The target is the putative HTH-type transcriptional regulator YusO from Planctomycetota, possibly a single domain of it: MPDSQELASVVAEFGKSYARWLRDQLEHTGTTPARARLMMVLKCGGAQKMSRIGEQLSVTPRSVTKLVDGLEREGLVAREPSPHDRRATLVHLTESGERVCKESMLANHAAAAELYDELSERERRDFARVIRKLQQSLTQRGY

The starting binder is an antibody Fv, comprising heavy and light variable domains: VH: EVQLQQSGAELVKPGASVKLSCTASGFTFTNYFMHWVKQRPEQGLEWIGRINARNGKTRYDPKFQGKATITADTSSNSAYLQVSSLTSEDTAVYYCARSQPGSAYFAYWGQGTSVTVSS VL: DIQMTQTTSSLSASLGDRVTISCRASQDVTDFLNWYQQKPDGTVKLLIYYVDLLQSGVPSRFSGSGSGTDYSLTISNLEQEDVATYFCQQTYSLPWTFGGGTKLEIK

Computed backbone of the complex, before any changes:
Amino acid sequence: MPDSQELASVVAEFGKSYARWLRDQLEHTGTTPARARLMMVLKCGGAQKMSRIGEQLSVTPRSVTKLVDGLEREGLVAREPSPHDRRATLVHLTESGERVCKESMLANHAAAAELYDELSERERRDFARVIRKLQQSLTQRGY
Amino acid sequence: EVQLQQSGAELVKPGASVKLSCTASGFTFTNYFMHWVKQRPEQGLEWIGRINARNGKTRYDPKFQGKATITADTSSNSAYLQVSSLTSEDTAVYYCARSQPGSAYFAYWGQGTSVTVSS
Amino acid sequence: DIQMTQTTSSLSASLGDRVTISCRASQDVTDFLNWYQQKPDGTVKLLIYYVDLLQSGVPSRFSGSGSGTDYSLTISNLEQEDVATYFCQQTYSLPWTFGGGTKLEIK
Repeated sequence: MPDSQELASVVAEFGKSYARWLRDQLEHTGTTPARARLMMVLKCGGAQKMSRIGEQLSVTPRSVTKLVDGLEREGLVAREPSPHDRRATLVHLTESGERVCKESMLANHAAAAELYDELSERERRDFARVIRKLQQSLTQRGY
Repeated sequence: EVQLQQSGAELVKPGASVKLSCTASGFTFTNYFMHWVKQRPEQGLEWIGRINARNGKTRYDPKFQGKATITADTSSNSAYLQVSSLTSEDTAVYYCARSQPGSAYFAYWGQGTSVTVSS
Repeated sequence: DIQMTQTTSSLSASLGDRVTISCRASQDVTDFLNWYQQKPDGTVKLLIYYVDLLQSGVPSRFSGSGSGTDYSLTISNLEQEDVATYFCQQTYSLPWTFGGGTKLEIK
């Protein structure tokens, strides 16, 4: 039985591989990780200023502009003037952008479910029980 | 062009087994799941199970566990469904379908194979 | 197992009509809901995946809606070629399950 420190290492290594694997699932949708993250920021937060997008992605204003230009050329986002600040431009998902985000989110969920399907029924049951117990602990700590 | 070509109609006796085939073309067979779906006369569709063509792992609806066996042959790009201990309840049209990993829908279907179980 | 129910087994409508076919899941399927068309000759094809995403090559008169446990397929401007049986399918959890089907006929 692994001790708590060994378990922490196993989970961290799994987490890295899992994140990389999910990122690779997005590549068959024809997008890059940076473009996918920008669209997800808009999906979760709605229309936003370019400066706020840059803050959330931790990238330069030039990088945000380049990503938005590319996505706008593909019809996935659009620019609109801010109603509260004429000098500010809001970026929002188009209808096509919303569909791409929905498909990507559901694809990630389906891919994860296929990975977990390689476990036995007992293993899935035990995994879910343990994860819920840990989630309860994190919730009690304010997460 | 993606195609799933199924084997021809079968007339079989109760108690026997039947093995149906689904031959894939127009895509890399080992990158996909192959599924089998049953449709009894004048009834709906029932998912039987699937096989991961890359590693041969299967999943079944519990109702078909022990009744149906799904296999794949990567050298012939074919999936197979064997239905054993046939009864009149196994009389149906059987479809194969493909799903891409990470996609939970069947964009491509075979034409169906009719199996009739009669004495 | 998640049970999918299509209460209407048969539906008759006129050319040009708008028809809606309902599907209810026994639990929340979180948008893992697809619609298939089976023509009288047995040919099956995907119409709509993930509630409202239109499959390539499917006419825009087909649309989907719903969430949670209640979903619908709508056909606007009904055409003769739409004579078929329509099945919903959940793919949230294995075993993946289908509704009982709704047979659409033209009067």

The site is a helical surface with charged residues on either side of a less polar middle. R99, K102 and E103 lie at one end, L106, H109 and A110 in the middle, and E114 and D117 at the other end, with W21, Q25 and H28 alongside. The light chain starts out against the stretch from R99 to H109, and the heavy chain against E114 and D117.

Antibody residues carry the prefix H: or L: and are numbered sequentially along each chain, while target residues have no prefix. Structures and effects alike are computed rather than measured, each effect reflecting how a predictive model rates the interface. Every variant is compared with the parent sequence, meaning the best design up to that point.

L:F32→N, in CDR-L1, is predicted to bind far more weakly. The phenylalanine packs against L106 and H109, whereas the asparagine variant cannot be placed on the target with confidence. A small polar amide is probably a poor substitute for a broad ring next to a leucine and a histidine.

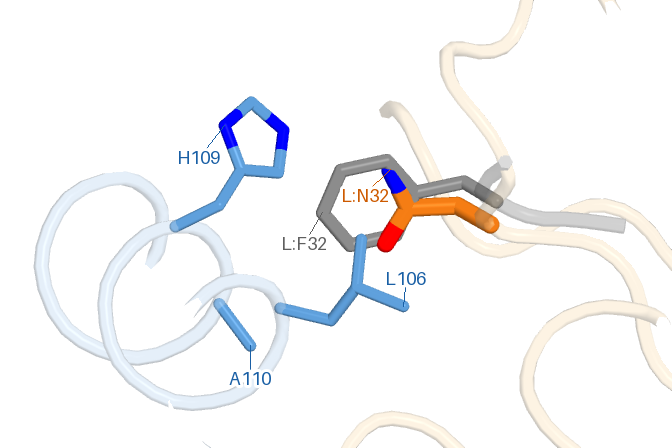
L:F32→N beside L106, H109 and A110, with the old side chain in gray, the new one in orange and target residues in blue. Only one of the repeated predictions is pictured each time, with dashes for its possible hydrogen bonds; the text follows the consensus of the predictions, so the two can differ.

H:Q100→R, in CDR-H3, scores above the parent sequence. The glutamine only grazes H28 and E114, while the arginine packs against H28. Its greater length and flat guanidinium group may offer the histidine a better surface to rest on. The substitution is carried forward.

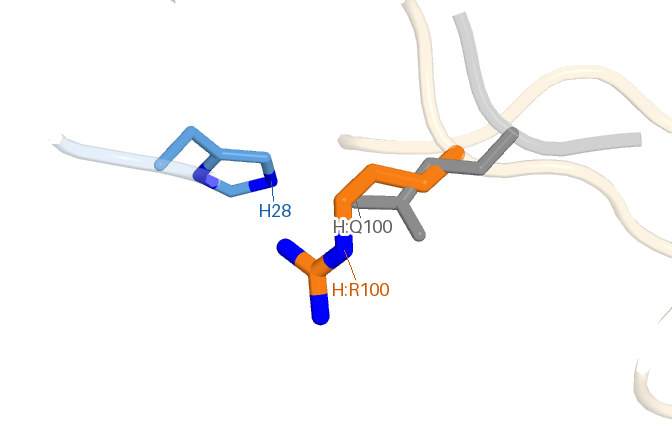
H:Q100→R and the target's H28.

L:F32→I is predicted to impair binding severely. Once again the ring's packing on L106 and H109 gives way to a complex with no reliable arrangement. Since isoleucine is nonpolar, hydrophobicity alone does not seem to be enough here, and the reach and flat face of phenylalanine probably matter too.

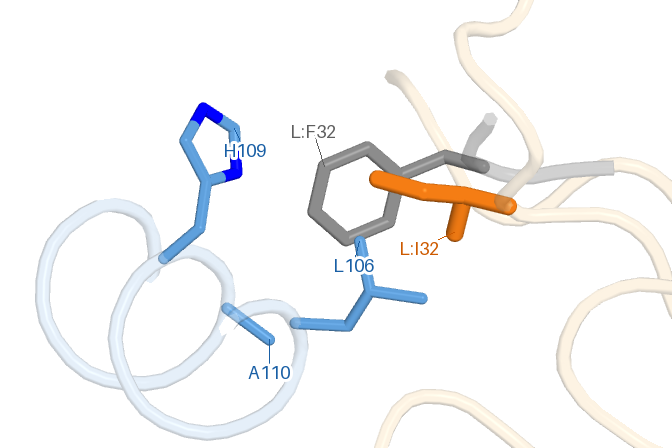
L:F32→I with L106, H109 and A110.

H:R59→G, in CDR-H2, leaves predicted binding about the same. The arginine forms a salt bridge with D117 and a hydrogen bond to its backbone, and glycine keeps no steady contact. However, the arginine also lies near the positive R124, so attraction and repulsion may roughly cancel. The parent sequence keeps H:R59.

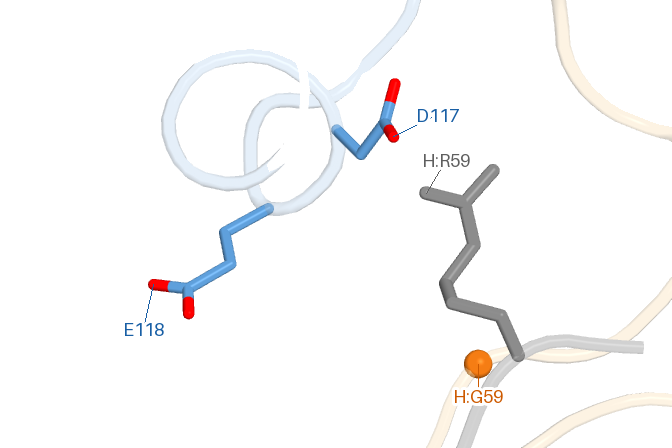
H:R59→G near D117 and E118.

L:D31→S, in CDR-L1, scores about level with the parent sequence and is not adopted. The aspartate packs on K102 and forms a salt bridge with it, while the serine packs on L106 instead. The new contact may offset the loss, or the bridge may contribute little, as is common for charge pairs exposed to water.

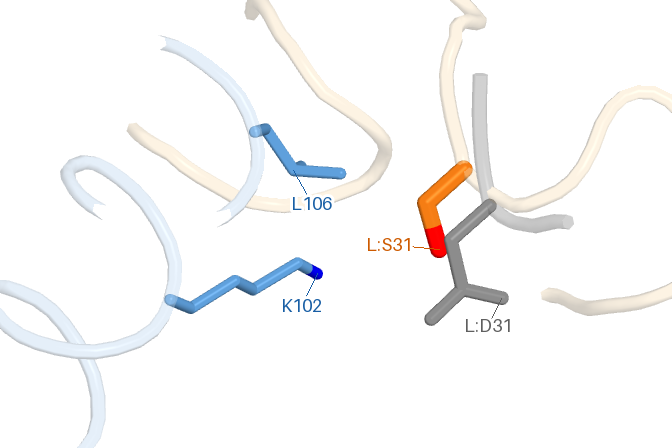
L:D31→S with K102 and L106.

With H:R50→T, in CDR-H2, predicted binding is much weaker. The arginine forms a salt bridge with D117, and the threonine variant has no dependable docked structure. Threonine lacks both the charge and the length to take over that role. H:R50 and H:R59 pair with the same aspartate, yet the predictions depend far more on H:R50, so similar contacts need not have similar value.

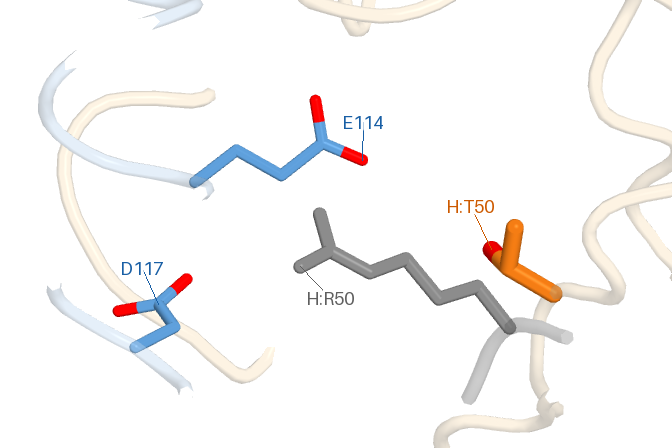
H:R50→T alongside E114 and D117.

L:L53→R, in CDR-L2, scores far below the parent sequence. The leucine packs on R99 and E103. The arginine packs on R99 and V100, hydrogen bonds to the R99 backbone and forms a salt bridge with E103, while L:D31 gains packing on L106 and L:Y92 on H109. These contacts do not explain the drop. One possibility is that another positive charge is costly so close to R99 and K102.

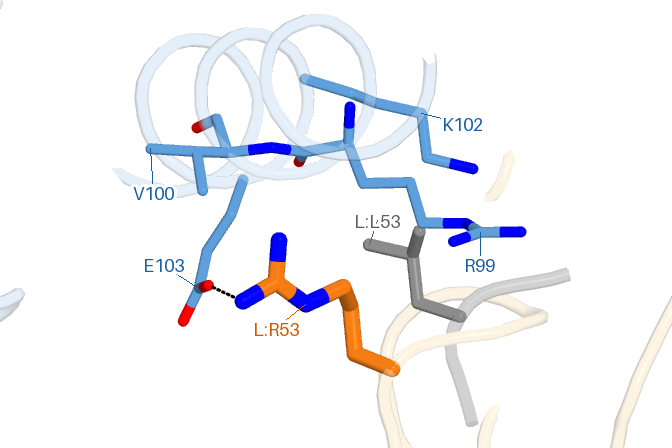
L:L53→R among R99, V100, K102 and E103.

L:D31→Q/L:Y50→I, spanning CDR-L1 and CDR-L2, is expected to hurt binding greatly. In the parent sequence, the aspartate packs and pairs with K102, and the tyrosine packs on L106 and makes a backbone hydrogen bond with K102. The variant yields no trustworthy model of the complex. The earlier tolerance of serine at L:31 casts suspicion on the loss of the tyrosine, but glutamine is a different replacement and the two effects cannot be separated.

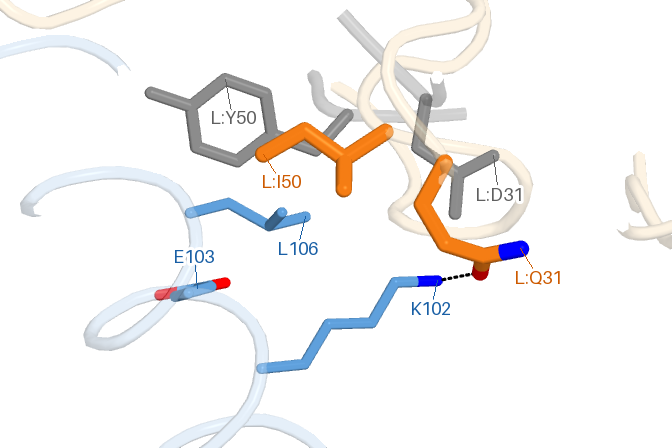
L:D31→Q/L:Y50→I with K102, E103 and L106.

L:L53→F is predicted to bind more tightly. Where leucine packs on R99 and E103, phenylalanine also covers K102. Next door, L:D52 gains a salt bridge and a backbone hydrogen bond with R99, and L:D31 gains packing on L106. Arginine, lysine and glutamate all have hydrocarbon stems, and a neutral ring can lie across them without adding charge, which may be why it suits this patch better than arginine does. L:F53 joins H:R100 in the parent sequence.

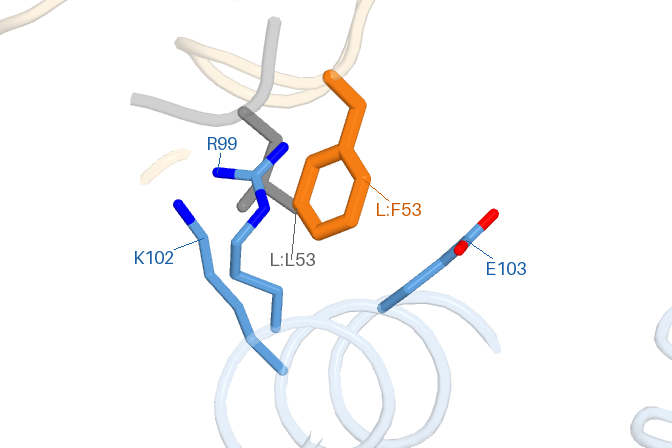
L:L53→F with R99, K102 and E103.

L:V51→Y, also in CDR-L2, is predicted to bind more weakly. Valine makes only glancing contact with K102, and tyrosine packs against it, but the neighboring L:Y50 loses its backbone hydrogen bond to that lysine. The larger side chain may shift the loop in a way that costs more than the added packing returns.

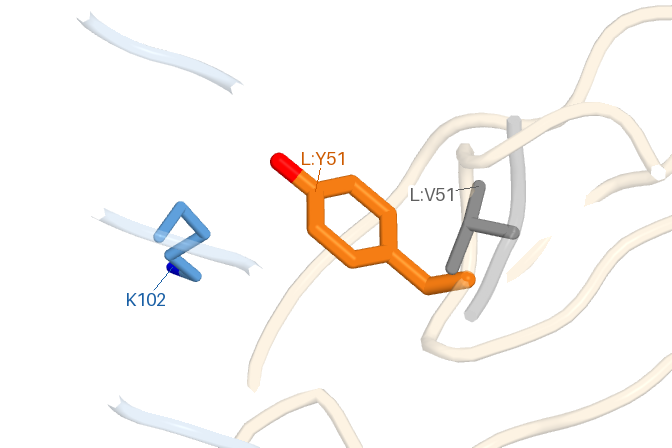
L:V51→Y next to K102.

H:G102→F, in CDR-H3, scores below the parent sequence. The glycine makes a backbone hydrogen bond with E114. Phenylalanine gives this up and packs on H28 and A111, while H:R100 loses its packing on H28 and H:K57 its packing on E118. The ring appears to win its contacts at the expense of existing ones.

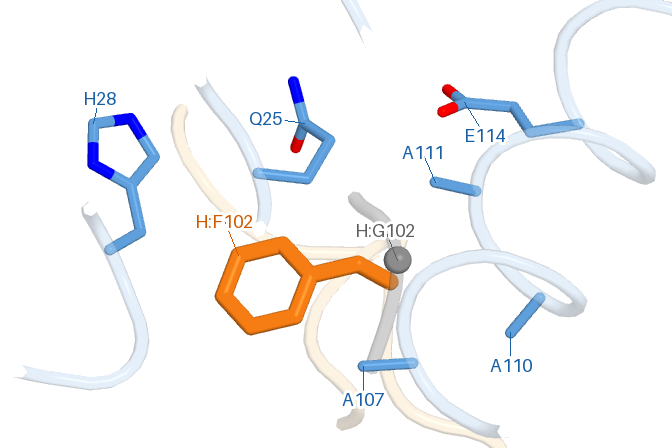
H:G102→F amid Q25, H28, A107, A110, A111 and E114.

For L:D31→H/L:Y50→R, predicted binding is far weaker. The parent sequence engages K102 and L106 through both positions, but the variant's placement is too uncertain to assign contacts. Removing an acid and adding a base near K102 is plausibly unfavorable, as is taking a ring away from L106. Both paired substitutions at these positions remove the tyrosine, though neither tests its loss alone.

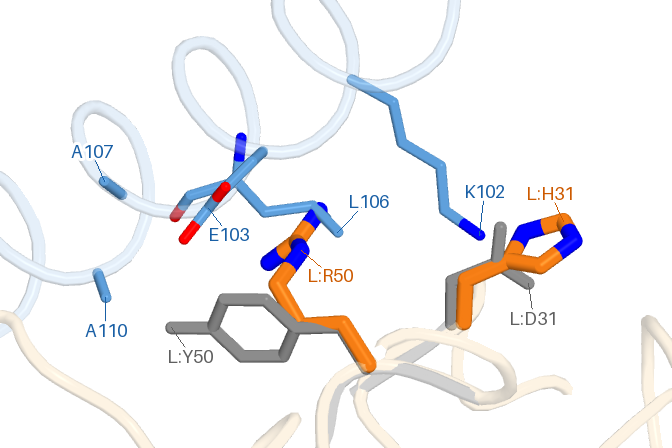
L:D31→H/L:Y50→R laid onto the pose of the parent sequence, with K102, E103, L106, A107 and A110.

H:G102→S is predicted to impair binding. Serine packs on Q25 and hydrogen bonds to H28, but the backbone bond to E114 disappears. Since a small polar side chain and a large nonpolar one both do less well than glycine, the loop may need a backbone shape or a close approach that is easiest with no side chain at all.

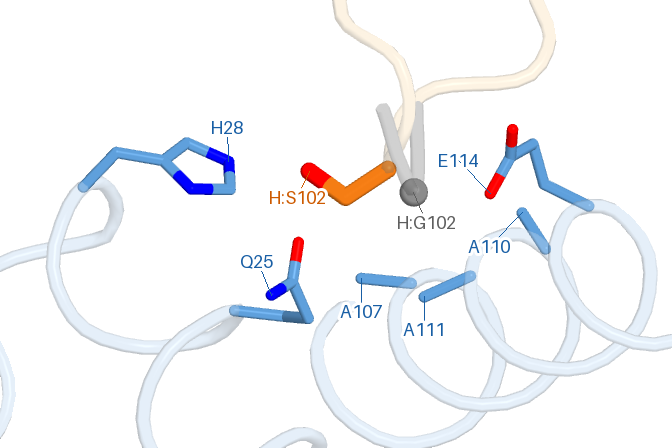
H:G102→S amid Q25, H28, A107, A110, A111 and E114.

L:F32→N, now made in the parent sequence containing H:R100 and L:F53, is expected to hurt binding, though less drastically than before. This time the complex can be modelled, and the asparagine scarcely reaches L106 and H109, on which phenylalanine packs. The two adopted substitutions may help hold the antibody in place, but they do not make the ring dispensable.

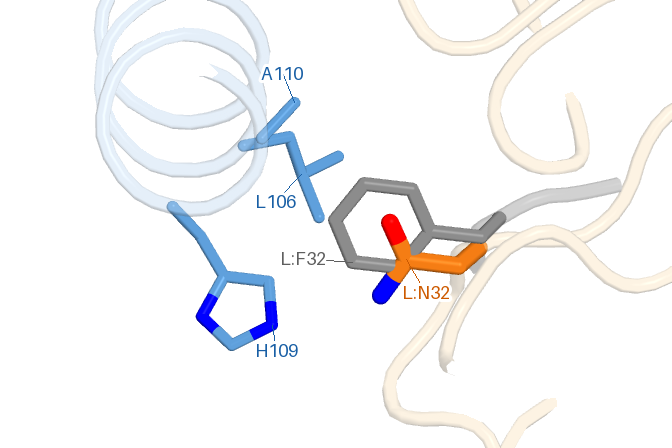
L:F32→N facing L106, H109 and A110.

L:Y49→R, in the framework just before CDR-L2, leaves predicted binding essentially unchanged. Tyrosine packs on E103 and hydrogen bonds to it, and arginine forms a salt bridge instead. Elsewhere, H:S103 gains a hydrogen bond to H28, and L:Y50 gains packing on E103 while losing its backbone bond to K102. This looks like an even trade between two ways of engaging a glutamate, and the tyrosine stays.

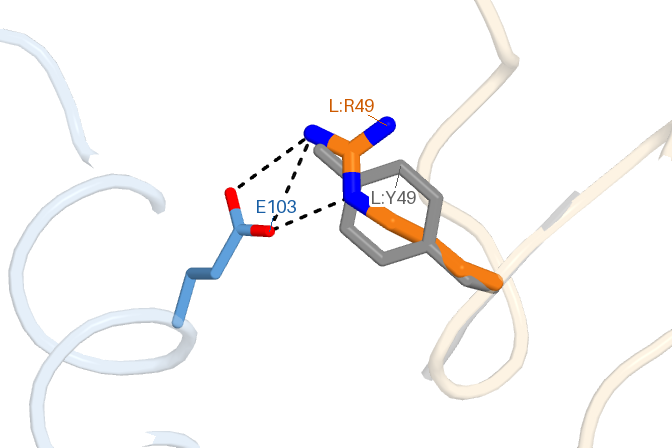
L:Y49→R and the target's E103.

H:A104→G/L:L94→P, in CDR-H3 and CDR-L3, scores far below the parent sequence. Alanine and glycine both only brush A110. The leucine's marginal contact with D117 is lost with proline, as is the L:Y50 backbone bond to K102. Such modest changes hardly account for so large a fall. Glycine loosens a backbone and proline constrains it, so either could disturb its loop.

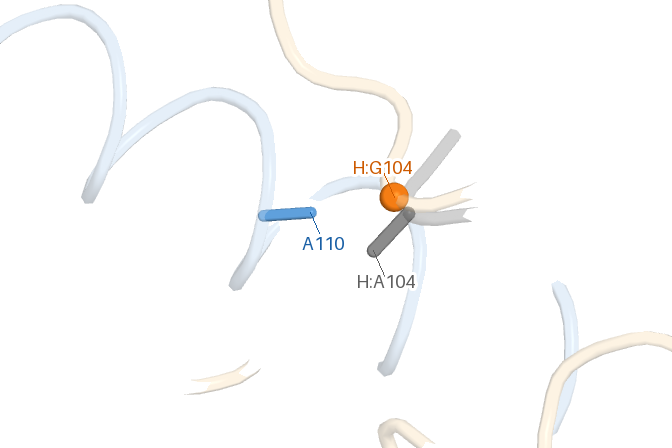
H:A104→G beside A110.

H:S103→E/L:L94→Y, in the same two loops, is predicted to improve binding. The serine makes little contact with E114, whereas the glutamate hydrogen bonds to H28. The leucine hardly meets D117, whereas the tyrosine packs on E114 and D117 and hydrogen bonds to E114. In addition, H:R50 gains a salt bridge with E114, and H:P101 packs on W21 and A111.

The gains come with the loss of H:K57 packing on E118, L:D31 packing on K102 and the H:G102 backbone bond to E114, so that bond alone is unlikely to explain the preference for glycine. Both new side chains seem to supply reach and hydrogen bonding where contact was slight, but neither can be credited separately. Both are carried forward.

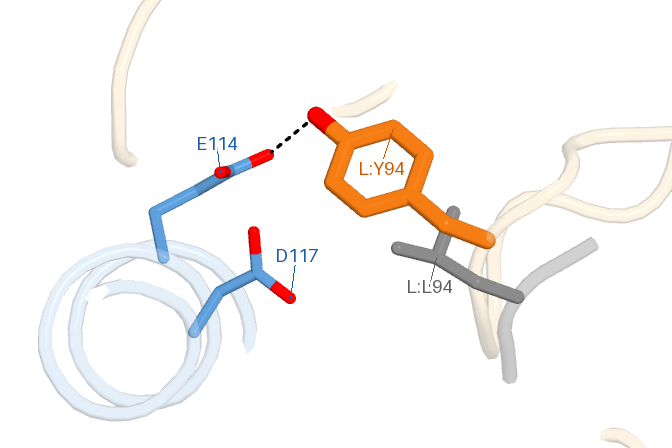
L:L94→Y with E114 and D117.

The best design combines H:Q100→R/H:S103→E/L:L53→F/L:L94→Y. It scores far above the starting antibody, although its interface is predicted with only moderate confidence.

Its sequence is: VH: EVQLQQSGAELVKPGASVKLSCTASGFTFTNYFMHWVKQRPEQGLEWIGRINARNGKTRYDPKFQGKATITADTSSNSAYLQVSSLTSEDTAVYYCARSRPGEAYFAYWGQGTSVTVSS VL: DIQMTQTTSSLSASLGDRVTISCRASQDVTDFLNWYQQKPDGTVKLLIYYVDFLQSGVPSRFSGSGSGTDYSLTISNLEQEDVATYFCQQTYSYPWTFGGGTKLEIK

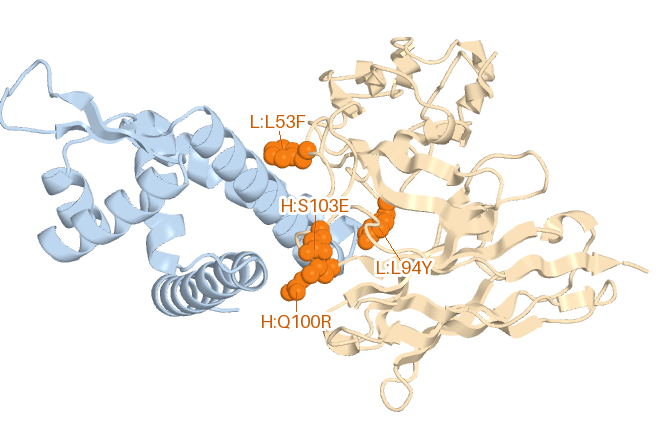
The whole final complex, with the target in pale blue, the binder in pale orange and the side chains that differ from the start as orange spheres.

The predictions favor a binder that covers the middle of this site with aromatic rings and meets its acidic end with a well-placed positive charge. The clearest requirements are phenylalanine at L:32, against L106, H109 and A110, and arginine at H:50, paired with E114 and D117. Tyrosine at L:50, on L106, is probably worth keeping, though the evidence comes only from paired substitutions. Over R99, K102 and E103, the preferred side chain at L:53 is a neutral ring, with L:D52 supplying the complementary charge.

Toward H28, the predictions favor arginine at H:100, although its packing is not among the final model's main contacts. They also favor glutamate at H:103 together with tyrosine at L:94, which engage H28 and the acidic end respectively. H:59, L:31 and L:49 each tolerate the one replacement tested alone.

The changes to avoid are a smaller, nonaromatic residue at L:32, loss of the arginine at H:50, a positive charge at L:53, bulk at L:51, a side chain at H:102, and glycine at H:104 combined with proline at L:94. Several of these make new contacts and still score lower, so an added contact is expected to help only when it suits the surrounding charges and loop shape.